# A nanobody interface with a UPF0235 protein

Our target is GEU88_19510, a UPF0235 family protein from Actinomycetota. The site we are looking at is built mostly from beta strands, with adjoining loops and part of a helix.

The target sequence is: MAEPDATIEVLVRPRAARDEVAGEHAGAIVIRVTAPPADGRANAAVRKLIAKRAGVAAGRVEIVRGQAARQKLVRVRGIEPGRLRSALLGYGTRQRPIRR

We start from this 125-residue nanobody: QVQLQESGGGLVQAGGSLRLSCAASGRTSSINATGWYRQAPGKEREFVATIFSLGFTEYADSVKGRFTISRDNAKNTVYLQMNSLKPEDTAVYYCAAIVSRGVYSHTDPSWYDYWGQGTQVTVSS

Folding the sequences together gives this model.
Amino acid sequence: MAEPDATIEVLVRPRAARDEVAGEHAGAIVIRVTAPPADGRANAAVRKLIAKRAGVAAGRVEIVRGQAARQKLVRVRGIEPGRLRSALLGYGTRQRPIRR
Amino acid sequence: QVQLQESGGGLVQAGGSLRLSCAASGRTSSINATGWYRQAPGKEREFVATIFSLGFTEYADSVKGRFTISRDNAKNTVYLQMNSLKPEDTAVYYCAAIVSRGVYSHTDPSWYDYWGQGTQVTVSS
């Protein structure tokens, strides 16, 4: 029996004040990271943030495409897409998560 | 509301090529992904390819290197270029779209909100 998985298009905004999910834009999840747009640091931050919000191990979050780009295709194993969407965006009744 | 119409199917000899088109109408700005599925007689629908809103593409292993999905945003049309066709590619090909969602499973047909009526592709040996 195959475990559930989800696909996300991610738009990374580097050099932000904090790592955070900043909402959804044109079908992509906007993620701000403090890391500069460099080799693996932005990717590690994206993977860590998604894994934490999804409640899955970081190894279940894979950047499938766009490893060197701000636009990324991400796969998350072990969570149904509807639950992941809720975890990243809330229930979609707000434009953005509440910020500190 | 999105409507999808496939075209370009037909009969072709093995080794040949076809290009399928999927013309979208209605609220096309809400489309997050467009994919192709196929169904041979007596088999379940099978994922073929998806093009995502940011332009990423993903393919089933069975078609990698032979099929190319692309999009013309001005015409609201998604294409599937099918090269090096094999008799095993014979199927009805369906275009499908995911709308208004940024998180989904592109290889699970239950996540696609709208479907075309299908176009027959027959590859003779």
């Amino acid at each position: 029996m195959a475990e559930p998985d989800a696909t996300i298009e991610v738009l990374v905004r580097p050099r932000a004040a904090r790592d955070e999910v900043a909402g959804e834009h044109a079908g992509a999840i906007v993620i701000r990271v403090t890391a500069p747009p460099a080799d693996g640091r932005a990717n590690a931050a994206v993977r860590k943030l998604i894994a934490k919000r999804a409640g899955v191990a970081a190894g279940r979050v894979e950047i499938v495409r766009g490893q060197a780009a701000r636009q990324k295709l991400v796969r998350v194993r072990g969570i149904e897409p509807g639950r992941l969407r809720s975890a990243l965006l809330g229930y979609g009744t707000r434009q953005r998560p509440i910020r500190r | 509301q999105v409507q999808l119409q496939e075209s370009g199917g037909g009969l072709v000899q093995a080794g040949g090529s076809l290009r399928l088109s999927c013309a979208a109408s209605g609220r096309t700005s809400s489309i997050n992904a467009t994919g192709w599925y196929r169904q041979a007689p007596g088999k379940e629908r099978e994922f073929v390819a998806t093009i995502f809103s940011l332009g990423f593409t993903e393919y089933a292993d069975s078609v990698k290197g032979r099929f190319t999905i692309s999009r013309d945003n001005a015409k609201n049309t998604v294409y599937l270029q099918m090269n090096s066709l094999k008799p095993e590619d014979t199927a009805v090909y369906y275009c499908a779209a995911i709308v208004s969602r940024g998180v989904y499973s592109h290889t699970d047909p239950s996540w696609y909100d709208y479907w075309g009526q299908g176009t027959q592709v027959t590859v003779s040996s």

Every structure and outcome here is inferred by computation, and none is measured. Residues are numbered sequentially along each chain, without an antibody numbering scheme. Each trial makes one mutation in the baseline, meaning the best binder so far, and only a mutation that ranks better is carried forward.

## The binding loops and the target's strands

Trial 1 is N32S in CDR1, where the asparagine only grazes target E9, A26 and G27. The design ranks about the same. Serine just brushes E9, so probably neither side chain contributes much here.

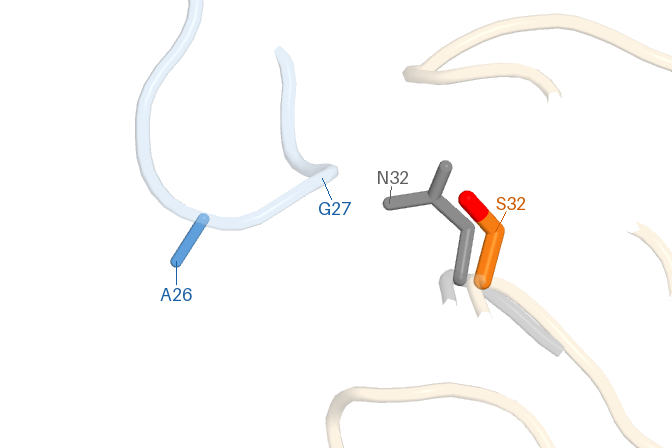
N32S beside target A26 and G27, with the old side chain in gray, the new one in orange and target residues in blue. These views use one predicted model apiece and draw its polar contacts as dashes; the text counts only contacts that most of the models share.

Trial 2 takes us to CDR3 with Y104D. The tyrosine lies against target T7, and their backbones share a hydrogen bond. This one ranks worse. Aspartate keeps that bond and reaches the target's helix, touching P81, hydrogen bonding to the G82 and R85 backbones and forming a salt bridge with R85. But other contacts shift: binder F52 loses target T7, binder G102 loses target E24, and binder V103 loses target I29. Those losses, and the missing ring, may outweigh the gains.

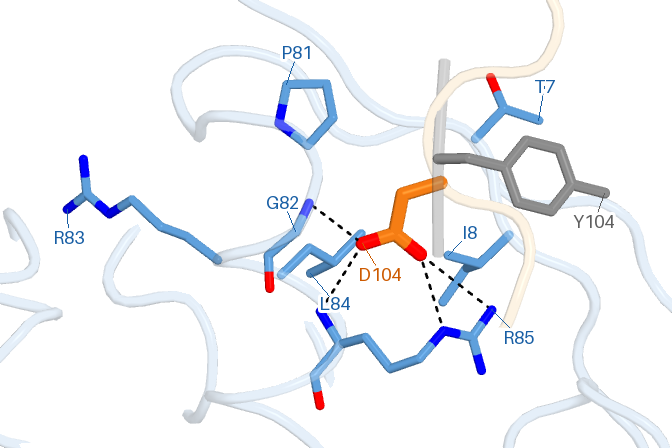
Y104D with target T7, P81, G82 and R85.

In trial 3 we have S53R in CDR2, where serine hydrogen bonds to target E9 through both backbone and side chain. The result ranks better, and R53 joins the baseline. Arginine keeps the backbone bond, rests against target A26 and hydrogen bonds to that residue's backbone. Its longer reach toward this loop is a plausible reason.

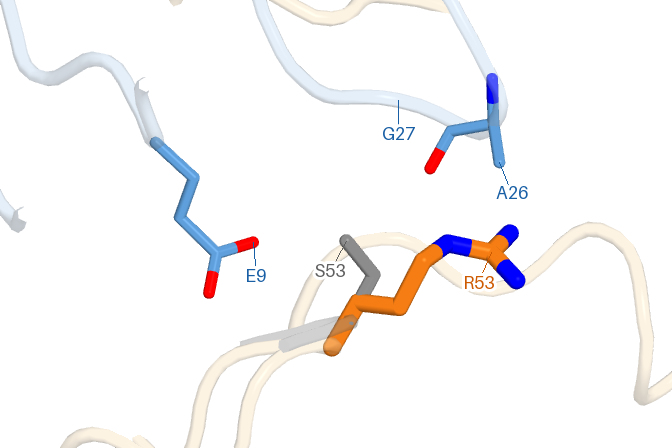
S53R with target E9, A26 and G27.

Trial 4, W111V, replaces a CDR3 tryptophan that rests on target P81. It ranks worse. Valine finds no stable contact, while binder G102 loses its bond to target E24 and binder H106 its packing against target T7. The large ring probably spans a gap that valine cannot.

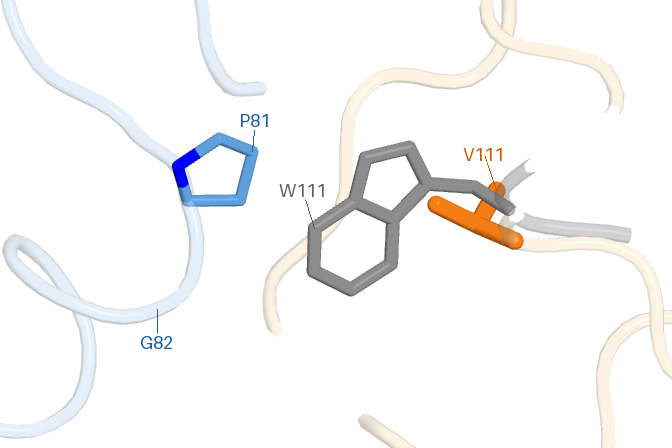
W111V with target P81 and G82.

Trial 5 is Y104R, again changing the tyrosine that pairs with target T7. The design ranks far worse. No reliable bound arrangement emerges, so we have no new contacts to read. Since either charge fares badly here, the neutral aromatic ring may be what suits this position.

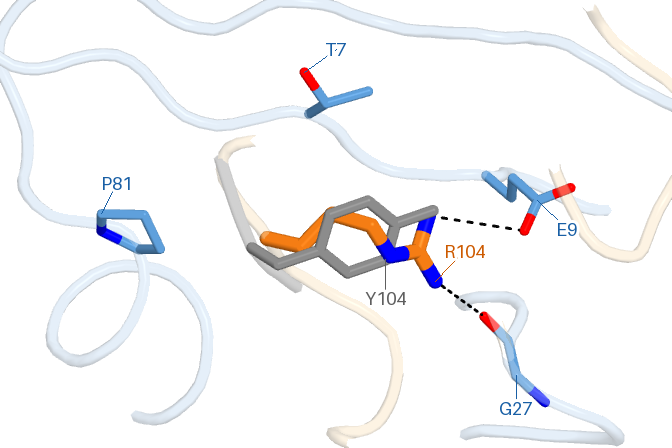
Y104R with target T7, E9, G27 and P81.

## CDR2 and CDR3 around target A28

Trial 6 is L54F in CDR2. Leucine sits against target E9 and Q71, with a backbone hydrogen bond to E9. Phenylalanine ranks better, and we carry it forward. It touches both residues and adds target A28, although the backbone bond is absent from this particular model. Among other shifts, binder N32 and Y104 gain hydrogen bonds to target G27 and E9, respectively. The gain may come from the broader ring or from these adjustments around it.

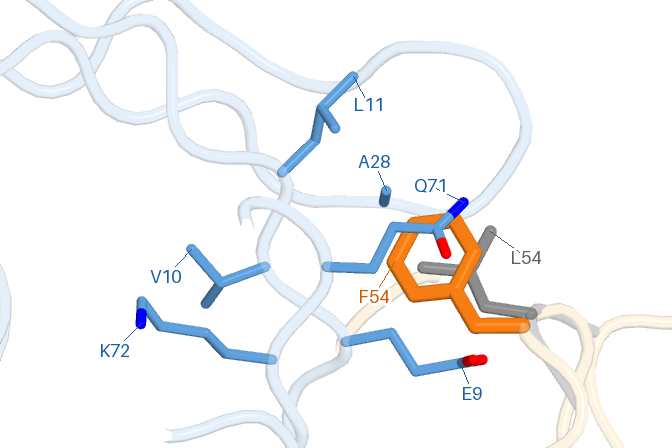
L54F with target E9, A28 and Q71.

For trial 7, consider G102L in CDR3, where glycine offers just a backbone hydrogen bond to target E24. The mutation ranks better and enters the baseline alongside R53 and F54. In place of that bond, leucine lies across target E24, G27 and A28. A nonpolar side chain likely covers surface that glycine leaves open, enough to offset some contacts lost nearby.

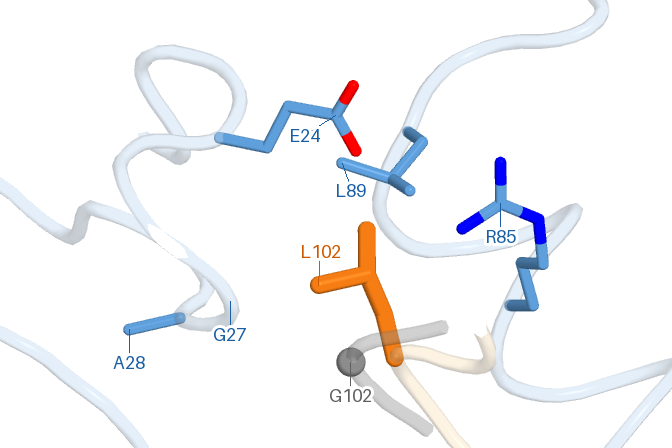
G102L with target E24, G27 and A28.

Trial 8 is F54S. In the current baseline, the ring touches target E9, A28 and Q71, and the backbone again bonds to E9. The ranking is essentially unchanged, so F54 stays. Serine gives up the packing but adds a side-chain hydrogen bond to E9, and binder R53 recovers contacts with target A26 that the baseline now lacks. Polar contacts seem able to stand in for the ring.

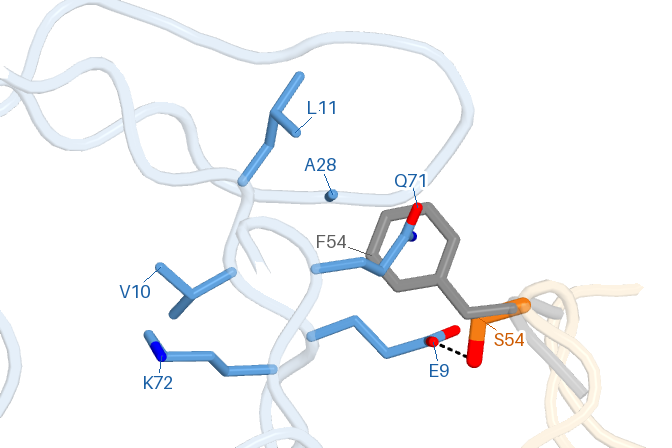
F54S with target E9, A28 and Q71.

## The patches around target L73 and L84

Trial 9, F56L, changes a CDR2 ring that lies across target R65, G66, Q71, K72 and L73. It ranks far worse. Leucine retains only L73, and binder E58 loses its salt bridge to target R65. Being hydrophobic is apparently insufficient here, and the broad, flat shape probably matters.

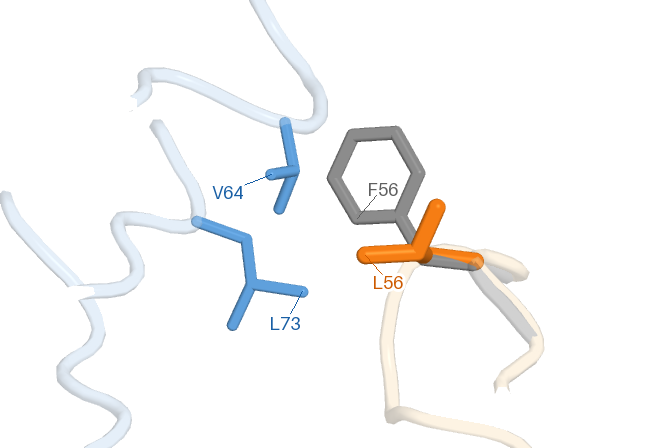
F56L with target V64 and L73, the old binder laid onto the new pose.

Nearby, trial 10 makes the same substitution, F52L, at a ring touching target T7, E9 and L73. This design also ranks far worse. Leucine holds only L73, binder F56 loses target G66, and binder E58 loses target R65 and L73. That spreading loss suggests that F52 helps seat the whole CDR2 loop.

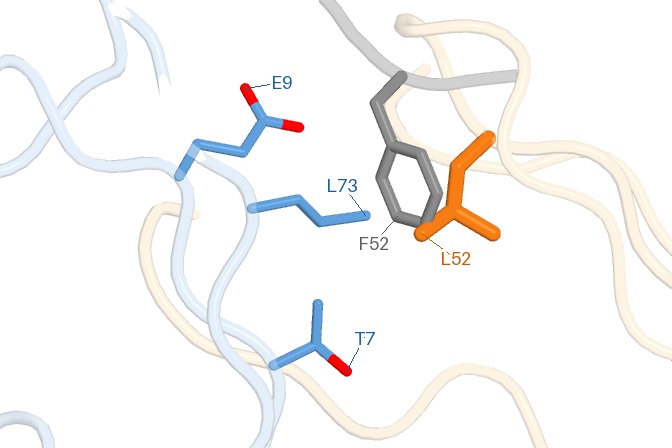
F52L with target T7, E9 and L73.

Trial 11 is V103L in CDR3. Valine nestles between target I8 on a strand and P81, L84 and R85 on the helix. With leucine, the design ranks worse. It gains target I29 and gives up P81, a trade that does not clearly explain the result. Perhaps the compact valine simply fits this space more closely.

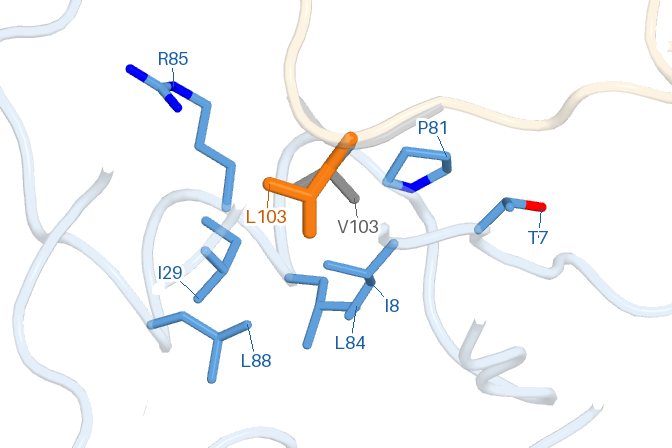
V103L with target I8, I29, P81, L84 and R85.

## Across the target's beta sheet

Trial 12 is F54R, replacing the ring that meets target E9, A28 and Q71. It ranks level with the baseline. Arginine forms a salt bridge with E9, touches target L11 and Q71, and hydrogen bonds to the backbones of target H25 and A26. The cost of ordering a flexible side chain and stripping away its water may cancel those gains.

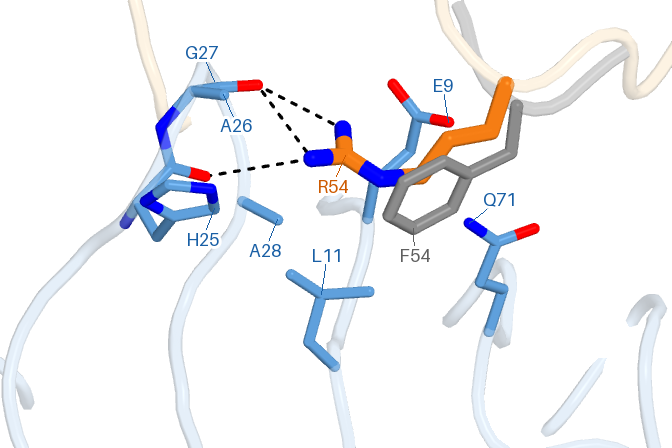
F54R with target E9, L11, H25, A26 and Q71.

In trial 13, H106Y replaces a CDR3 histidine that hydrogen bonds to target T7. The ranking hardly moves. Tyrosine leans against T7 instead, while binder F52 loses its contact there. Target R94 gains a salt bridge with binder D113 but also sits near the like charge of binder R101, so these changes plausibly balance out.

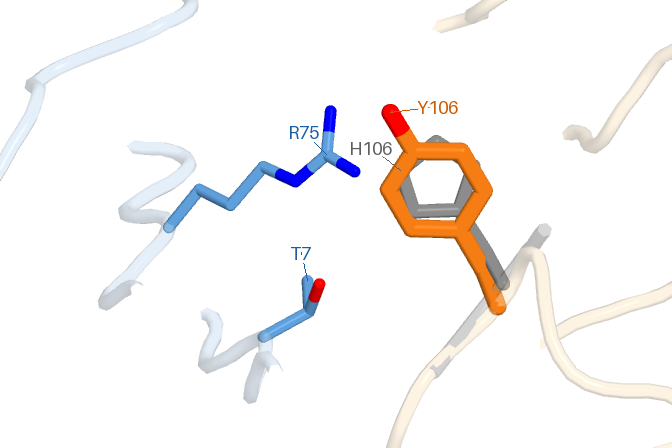
H106Y with target T7 and R75.

Trial 14 is F56V, at the ring covering target R65, G66 and Q71 through L73. Valine ranks far worse. It reaches only R65 and L73, and binder F52 comes away from target T7 and E9. Binder R53 swaps its backbone bond to E9 for a salt bridge. A small side chain here seems to unsettle its neighbours as well.

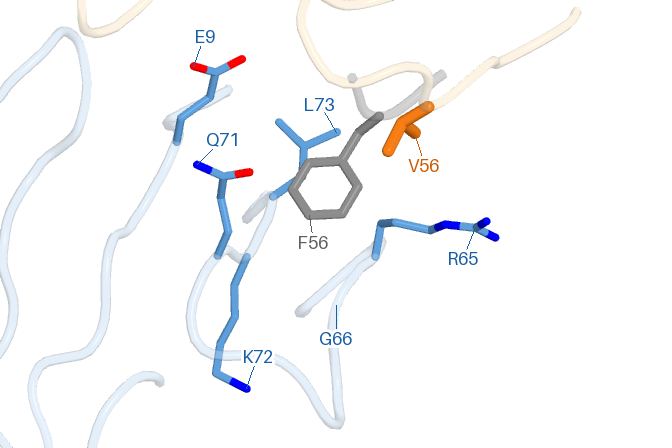
F56V with target E9, R65, G66, Q71, K72 and L73.

## Around target E24 and R65

Trial 15 brings L102R, where leucine covers target E24, G27 and A28. The design ranks worse. Arginine forms a salt bridge with E24 and still touches G27, but loses A28. Nonpolar coverage probably serves this spot better than a charge pair that must compete with water.

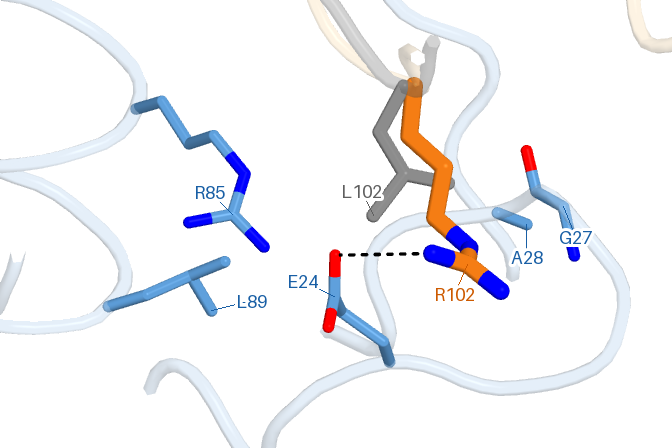
L102R with target E24, G27 and A28.

Trial 16, F56Q, puts a polar amide in place of the ring spanning target R65, G66, Q71, K72 and L73. The outcome ranks far worse. Glutamine touches R65 and L73 and hydrogen bonds to the Q71 backbone, but loses G66 and K72. As with leucine and valine, the missing aromatic surface is the likely cause.

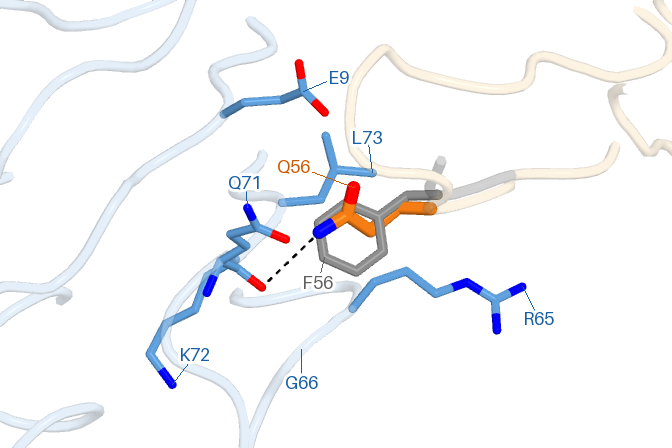
F56Q with target R65, G66, Q71, K72 and L73.

Trial 17 is E58V in CDR2. Glutamate forms a salt bridge with target R65 and touches target L73. The two designs rank about equally. Valine only skims target V64, R65 and L73, so the salt bridge appears dispensable. Its loss is therefore unlikely to be the main problem with F56L or F52L.

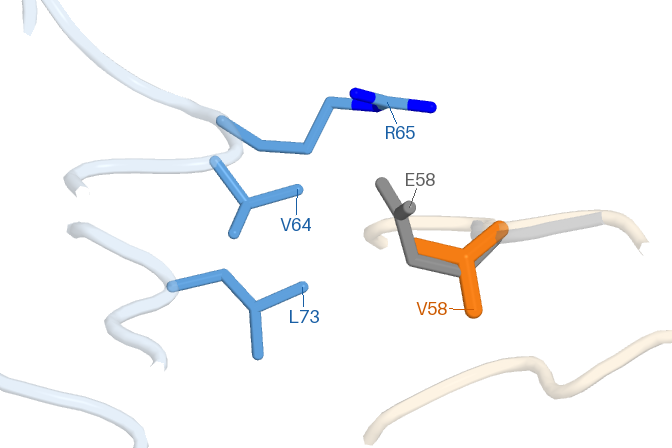
E58V with target V64, R65 and L73.

Trial 18, L102I, changes the branching of the side chain lying on target E24, G27 and A28. It ranks on a par with the baseline, and leucine stays. Isoleucine keeps E24 and G27 and exchanges A28 for target I29, suggesting that either nonpolar shape will do.

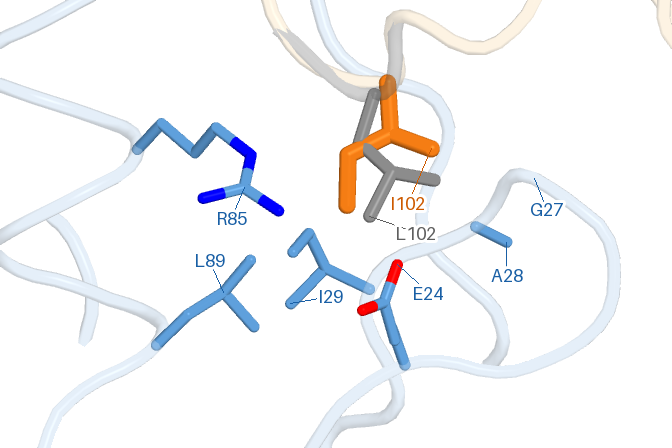
L102I with target E24, G27, A28 and I29.

## The interface as a whole

The best design combines S53R, L54F and G102L. It ranks far better than the starting nanobody, and its interface is predicted with confidence.

Its sequence is: QVQLQESGGGLVQAGGSLRLSCAASGRTSSINATGWYRQAPGKEREFVATIFRFGFTEYADSVKGRFTISRDNAKNTVYLQMNSLKPEDTAVYYCAAIVSRLVYSHTDPSWYDYWGQGTQVTVSS

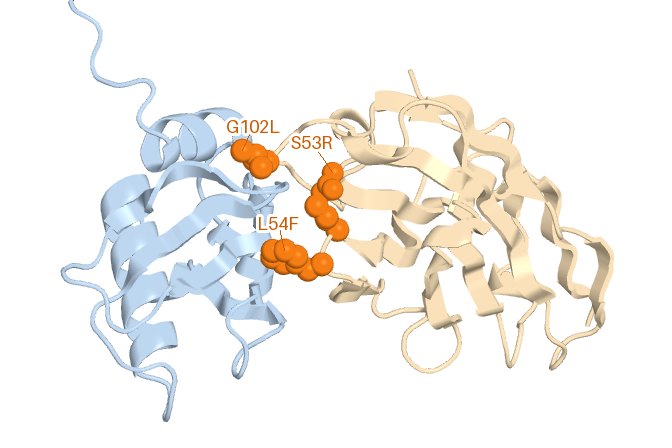
The whole final complex, with the target in pale blue, the binder in pale orange and the side chains from S53R, L54F and G102L as orange spheres.

So what does this target want from a binder? Above all, the predictions favor aromatic rings against its strands: binder F52 over target T7, E9 and L73, binder F56 across target R65, G66 and Q71 through L73, and binder Y104 paired with target T7. At the target's helix, they favor a compact V103 and a large W111 on the binder. Near the target loop from A26 to G27, they favor arginine over serine at binder position 53, and leucine or isoleucine at 102.

There is more freedom elsewhere on the binder. Phenylalanine outranks leucine at 54, yet serine and arginine do about as well as phenylalanine, and the mutations tried at 32, 58 and 106 make little difference.

The predictions argue against shrinking the binder's rings at 52, 56 and 111, enlarging 103 to leucine, placing a charge at 104 or putting arginine at 102. A new salt bridge is no guarantee of better predicted binding here, so preserve the well-fitted packing first.